Client: The target is a flavodoxin domain-containing protein from Halobacillus.

Target sequence: MKSLIVYTSKHGSTKKAVQLLVDRLEGEVAAVKVEDAWGIDLHSYDRVILGGPIYNGQISMELSSYAVCHLHTLMERQVGLFILAAAEDVFTLERELEEAFPDPLYAYASAKEAFGYELQLDQLSALEKMILEANGISRNASKLSVSGIEHFAETLNKKMKICW

Starting minibinder: GLEDAASMSLEEFTELLEEYRDDPRAFAKVIVRILKIAFGPERAPEFDDEFLQQVVDYRKSYSFEVSAEVFWKIVRR

The predicted pose of the binder on its target:
Amino acid sequence: MKSLIVYTSKHGSTKKAVQLLVDRLEGEVAAVKVEDAWGIDLHSYDRVILGGPIYNGQISMELSSYAVCHLHTLMERQVGLFILAAAEDVFTLERELEEAFPDPLYAYASAKEAFGYELQLDQLSALEKMILEANGISRNASKLSVSGIEHFAETLNKKMKICW
Amino acid sequence: GLEDAASMSLEEFTELLEEYRDDPRAFAKVIVRILKIAFGPERAPEFDDEFLQQVVDYRKSYSFEVSAEVFWKIVRR
Repeated sequence: MKSLIVYTSKHGSTKKAVQLLVDRLEGEVAAVKVEDAWGIDLHSYDRVILGGPIYNGQISMELSSYAVCHLHTLMERQVGLFILAAAEDVFTLERELEEAFPDPLYAYASAKEAFGYELQLDQLSALEKMILEANGISRNASKLSVSGIEHFAETLNKKMKICW
Repeated sequence: GLEDAASMSLEEFTELLEEYRDDPRAFAKVIVRILKIAFGPERAPEFDDEFLQQVVDYRKSYSFEVSAEVFWKIVRR
């Protein structure tokens, strides 16, 4: 069993979430940033997981482009989708998760989850601080959903235990 | 002009930036000028070449429409 996690990250929060996920997925797991994923042959992986942070309601264009460009190949294997998002409203989180990925991929994916977020202001660029301030966010936060990551991994692991 | 950016609607602000839609560096240069005007001379040094590059990188990561809205929010704070 081989899994590939393709993610976007500017700071340690996404890497922390990815590490928690790696630790809970069964089998061989590789995690790469999306900018390093374009040359990787997806046919050698049984599971592909895509995710990253939501900024101003949107996931990075490089990750969404990656999903679009590989749509056919992704839909030939197990897929998990995640976001890191600060929204607390369940309907907003679901909308952000749906809008982050192509509609067919979202419908196809076996696991779809919002992992919460973690924010350390001293790790941010001047621009990032200004963006957060414009959205009313001015202090550190540690709201990463370990239980959400565990449920996501458990969902993926259960599907891979069906062997004949 | 750029002096009016802080009082623009999102639609007006987006239209101002439309000329630079496909040129992230030109987009970023205009944003930096707008921010220097909006935030005044005491804060203008914050919008240096490093900040310019941060805006370039942001514009390459997110669509024109999302980028325009983000900077509109910052400018009207």

Consultant: All structures and effects on binding discussed here are computed predictions, not laboratory measurements.

Client: What does Tyr58Phe, in the binder's fourth helix, do?

Consultant: It is predicted to be helpful, and this candidate becomes the current lead. The ring stays against the target's Leu127 and Ile131 and also reaches its Tyr55, although binder Lys73 loses a hydrogen bond to target Asn135. Shedding the hydroxyl probably suits these nonpolar surroundings.

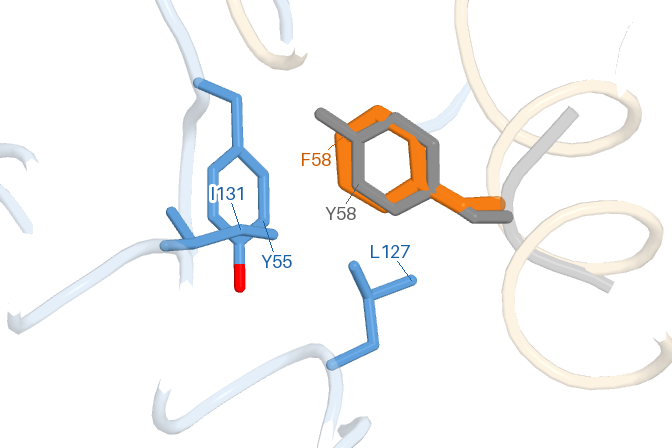
Tyr58Phe, with the old side chain gray, the new one orange, and target Tyr55, Leu127 and Ile131 blue. The close-ups each come from a single predicted structure, whose polar contacts are dashed; the description keeps to bonds found in a majority of the models.

Client: And Val66Asn, in the binder's fifth helix?

Consultant: It ranks better and is carried forward. Valine rests against the target's Tyr55, Asn56 and Gln58. Asparagine keeps the Gln58 contact and hydrogen-bonds to the Asn56 backbone, suggesting that this target loop favors a polar partner.

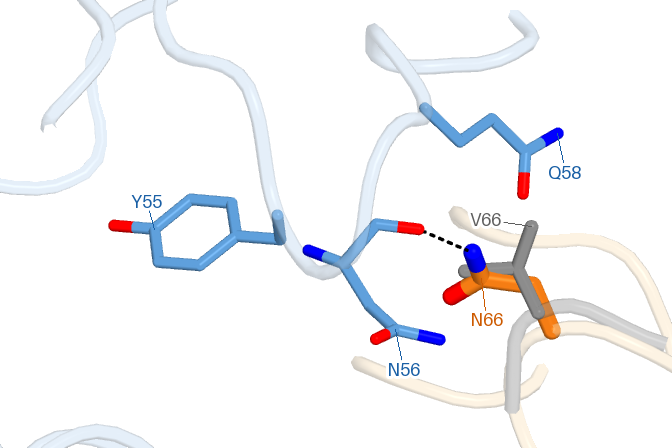
Val66Asn beside target Tyr55, Asn56 and Gln58.

Client: What about Glu69Ser with Val70Ala, in the same helix?

Consultant: Predicted affinity increases, so both join the current lead. Glutamate only grazes target Asn56, whereas serine hydrogen-bonds to it. Alanine gives up valine's contact with target Ile131 but still touches Asn56. Binder Asn66 gains a bond from its backbone to Asn56, and binder Lys73 regains target Asn135. Smaller side chains may let the helix settle against the loop, but neither substitution can be credited alone.

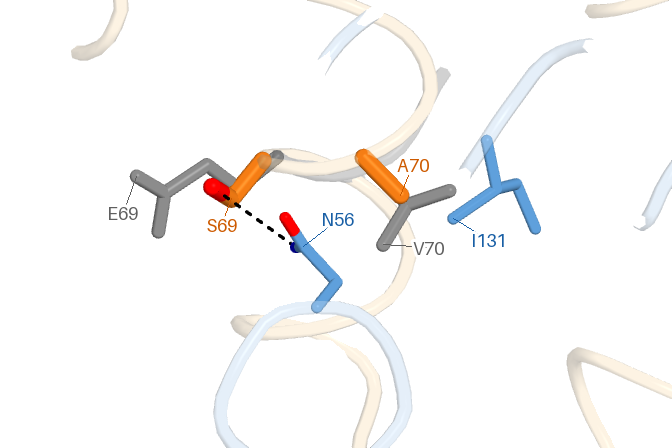
Glu69Ser and Val70Ala with target Asn56 and Ile131.

Client: How does Tyr62Leu fare, in the loop between those binder helices?

Consultant: It ranks worse than the current lead and is dropped. Tyrosine lies across the target's Tyr55, Gln58, Ile59 and Ser60, while leucine reaches only Tyr55 and Gln58. The broad ring seems to cover this stretch better than a shorter, branched chain.

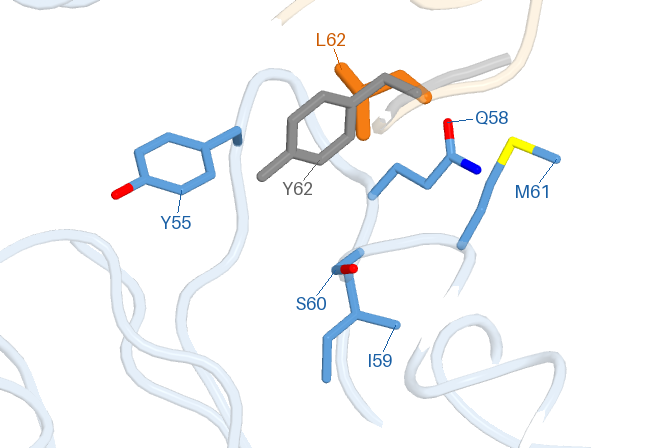
Tyr62Leu with target Tyr55 and Gln58 through Met61.

Client: What happens with Asn66Val, restoring the binder's original residue?

Consultant: The reversal is predicted to be harmful, so asparagine stays. Valine touches target Gln58 but loses the hydrogen bonds to Asn56. Binder Tyr62 also lets go of target Ile59 and Ser60, and binder Ala70 of Asn56, which suggests that asparagine helps seat its neighbors.

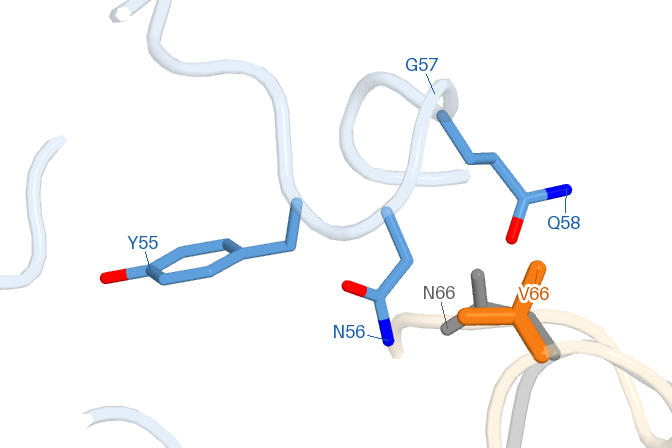
Asn66Val beside target Tyr55 through Gln58.

Client: And Phe58Met with Ala70Met, in the binder's fourth and fifth helices?

Consultant: Predicted affinity decreases, and neither is kept. Met58 retains target Leu127 but loses the ring's contact with Ile131. Met70 extends beyond target Asn56 to Tyr55 and Ile131, yet the added reach does not bring a net gain. The cost could come from the missing ring, the bulk at position 70, or both.

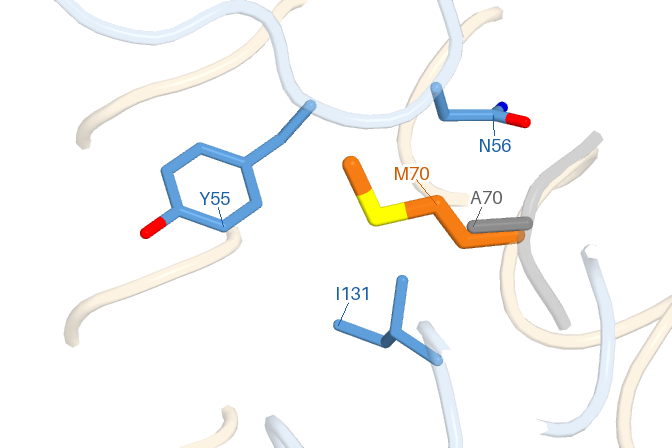
Ala70Met with target Tyr55, Asn56 and Ile131.

Client: What about Gln54Glu in the binder's fourth helix, together with Asn66Ser?

Consultant: This candidate ranks worse, leaving the current lead unchanged. Glutamate keeps glutamine's hydrogen bond to the backbone of target Leu127 and turns a simple contact with Ser125 into a hydrogen bond. Ser66 bonds to target Gln58 and still bonds to Asn56 through its own backbone, but the bond to Asn56's backbone is gone. Serine may be too short for it, though the glutamate's charge could also be responsible for the decline.

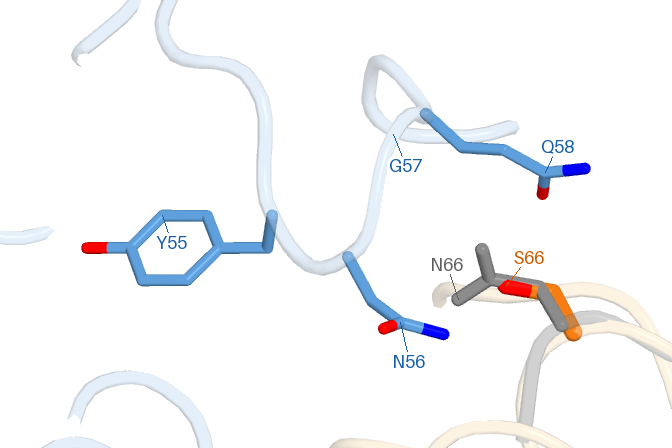
Asn66Ser next to target Tyr55 through Gln58.

Client: What does Tyr62Thr do in the binder's loop?

Consultant: It is predicted to be strongly deleterious and is discarded. Threonine loses tyrosine's contacts along the target loop and merely brushes target Met61. Binder Ser63 loses its backbone hydrogen bond to target Gln58, although binder Asn66 gains a bond to Asn56. Taken with leucine, this suggests that the less of the loop position 62 covers, the greater the cost.

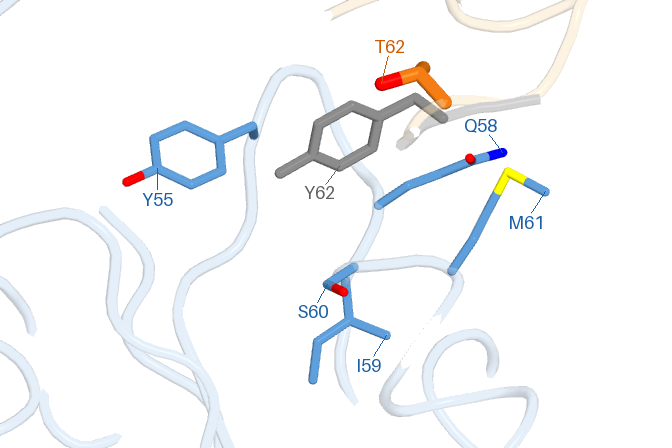
Tyr62Thr with target Tyr55 and Gln58 through Met61.

Client: And Ala70Ser, in the binder's fifth helix?

Consultant: It ranks worse, so alanine remains. Serine hydrogen-bonds to target Asn56, which alanine simply touches. Meanwhile binder Asn66 loses the bond from its backbone to Asn56 and gains one to the backbone of target Tyr55. The hydroxyl may disturb an already favorable network, so adding a hydrogen bond need not help.

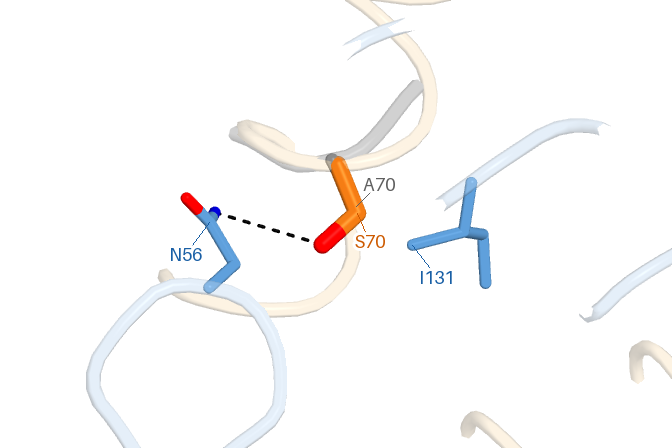
Ala70Ser near target Asn56 and Ile131.

Client: How does Asn66Ala fare, a turn earlier in that helix?

Consultant: Predicted affinity decreases sharply, and the current lead stands. Alanine touches target Gln58 but no longer engages Asn56, and binder Ser63 loses its hydrogen bonds to Gln58. Removing the amide appears to loosen the polar network beyond position 66 itself.

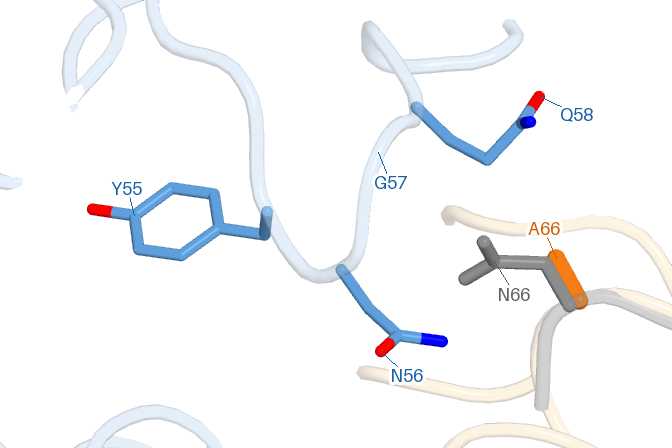
Asn66Ala beside target Tyr55 through Gln58.

Client: What about Ile74Tyr, toward the end of that helix?

Consultant: It is predicted to be very harmful and is not adopted. Isoleucine nestles against the target's Met130 and Ile131. Tyrosine keeps Met130 but trades Ile131 for Glu133 and Ala134. Binder Phe39 loses Met130 while binder Phe71 picks it up, so the larger, more polar side chain probably disrupts the fit of this hydrophobic cluster.

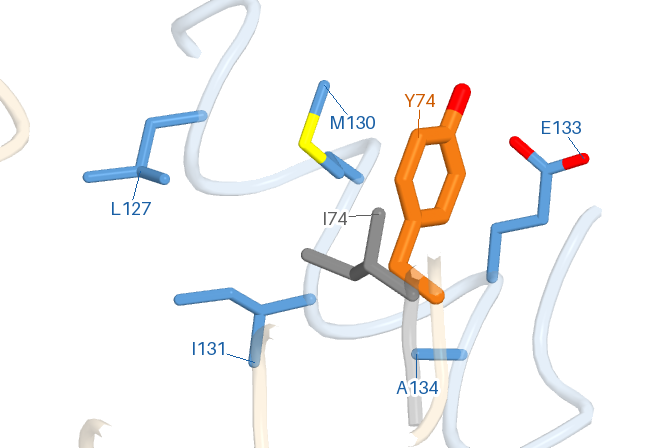
Ile74Tyr with target Leu127, Met130, Ile131, Glu133 and Ala134.

Client: And Ser61Tyr, at the end of the binder's fourth helix?

Consultant: This candidate ranks far worse, so serine is retained. Both residues make a backbone-to-backbone hydrogen bond with target Met61, and tyrosine adds a contact with target Lys10. These contacts do not explain the drop.

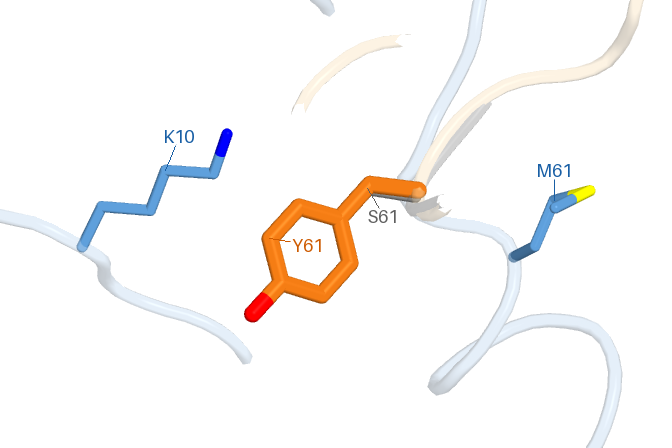
Ser61Tyr with target Lys10 and Met61.

Client: What comes of Gln54Met with Tyr62Trp, in the binder's fourth helix and the following loop?

Consultant: The pair is predicted to be highly deleterious and is set aside. In the current lead, Gln54 meets target Ser125 and Leu127, hydrogen-bonding to the latter's backbone, and Tyr62 covers the target loop. The candidate cannot be placed reliably on the target, so its contacts are unknown. Methionine lacks the amide and tryptophan is bulkier, but the blame cannot be assigned to either.

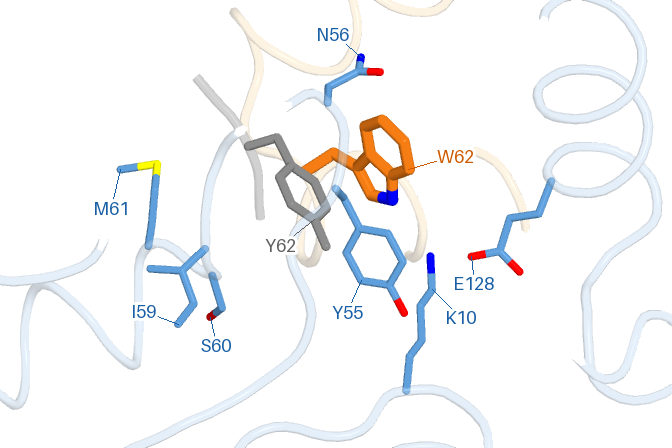
Tyr62Trp amid target residues including Lys10, Tyr55, Ile59 and Ser60.

Client: What if Asn66Ala comes with Arg77Gln, at the binder's C-terminus?

Consultant: It ranks far worse, and neither substitution is kept. Gln77 touches target Ala134, where arginine has no stable partner. Ala66 still bonds to target Asn56 through its own backbone but loses the bond to Asn56's backbone, and binder Ser63 again loses its bonds to target Gln58. Since Asn66Ala is very harmful alone in the predictions, it is the likely cause.

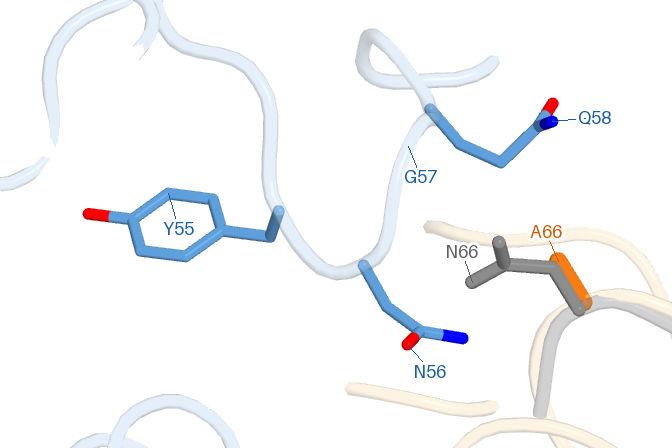
Asn66Ala with target Tyr55, Asn56, Gly57 and Gln58.

Client: And Val55Leu with Phe58Asp, both in the binder's fourth helix?

Consultant: Predicted affinity decreases steeply, so the current lead holds. Binder position 55 only skims target Leu127 with either side chain. Asp58 keeps Leu127 and forms a salt bridge with target Lys10, but loses Ile131. Putting a charge in place of a ring beside a nonpolar patch plausibly costs more than the bridge returns, although the leucine may contribute.

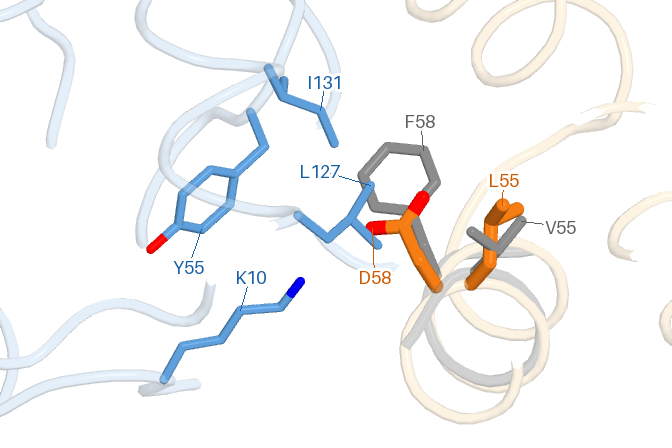
Val55Leu and Phe58Asp with target Lys10, Tyr55, Leu127 and Ile131.

Client: Which design is best overall?

Consultant: The one carrying Tyr58Phe, Val66Asn, Glu69Ser and Val70Ala. It ranks far better than the start, and its interface is predicted with confidence.

Final sequence: GLEDAASMSLEEFTELLEEYRDDPRAFAKVIVRILKIAFGPERAPEFDDEFLQQVVDFRKSYSFENSASAFWKIVRR

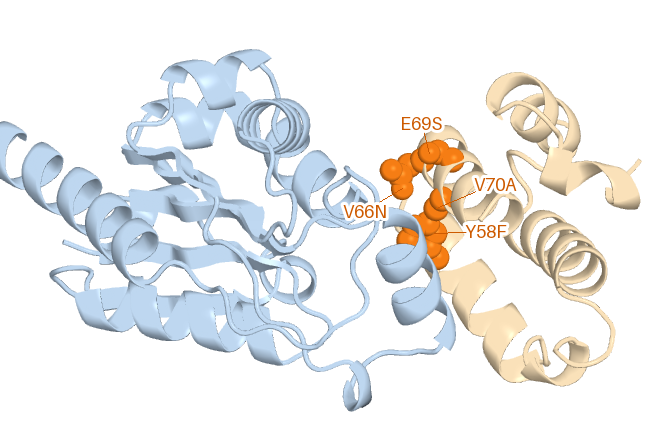
The final complex, with the target pale blue, the binder pale orange, and side chains that differ from the start as orange spheres.

Client: What does this target want from a binder?

Consultant: The predictions favor a nonpolar face against the target helix bearing Leu127, Met130 and Ile131. Binder Phe39, Phe47, Phe51, Phe58, Phe71 and Ile74 supply it, with Gln54 hydrogen-bonding at its edge. Phenylalanine is preferred to tyrosine at 58, and isoleucine to tyrosine at 74. The other phenylalanines are supported by modelled contacts only.

Along the target loop from Tyr55 to Ser60, they favor tyrosine at binder position 62 for coverage and asparagine at 66 for hydrogen bonding to target Asn56. Binder Ser63, Ser69 and Lys73 extend that network, beside a small, nonpolar Ala70.

They disfavor smaller side chains at binder position 62, removal of the amide at 66, serine at 70, and tyrosine at 61 or 74. A negative charge at 58 and bulk at 70 also look unfavorable, though that evidence comes only from paired substitutions.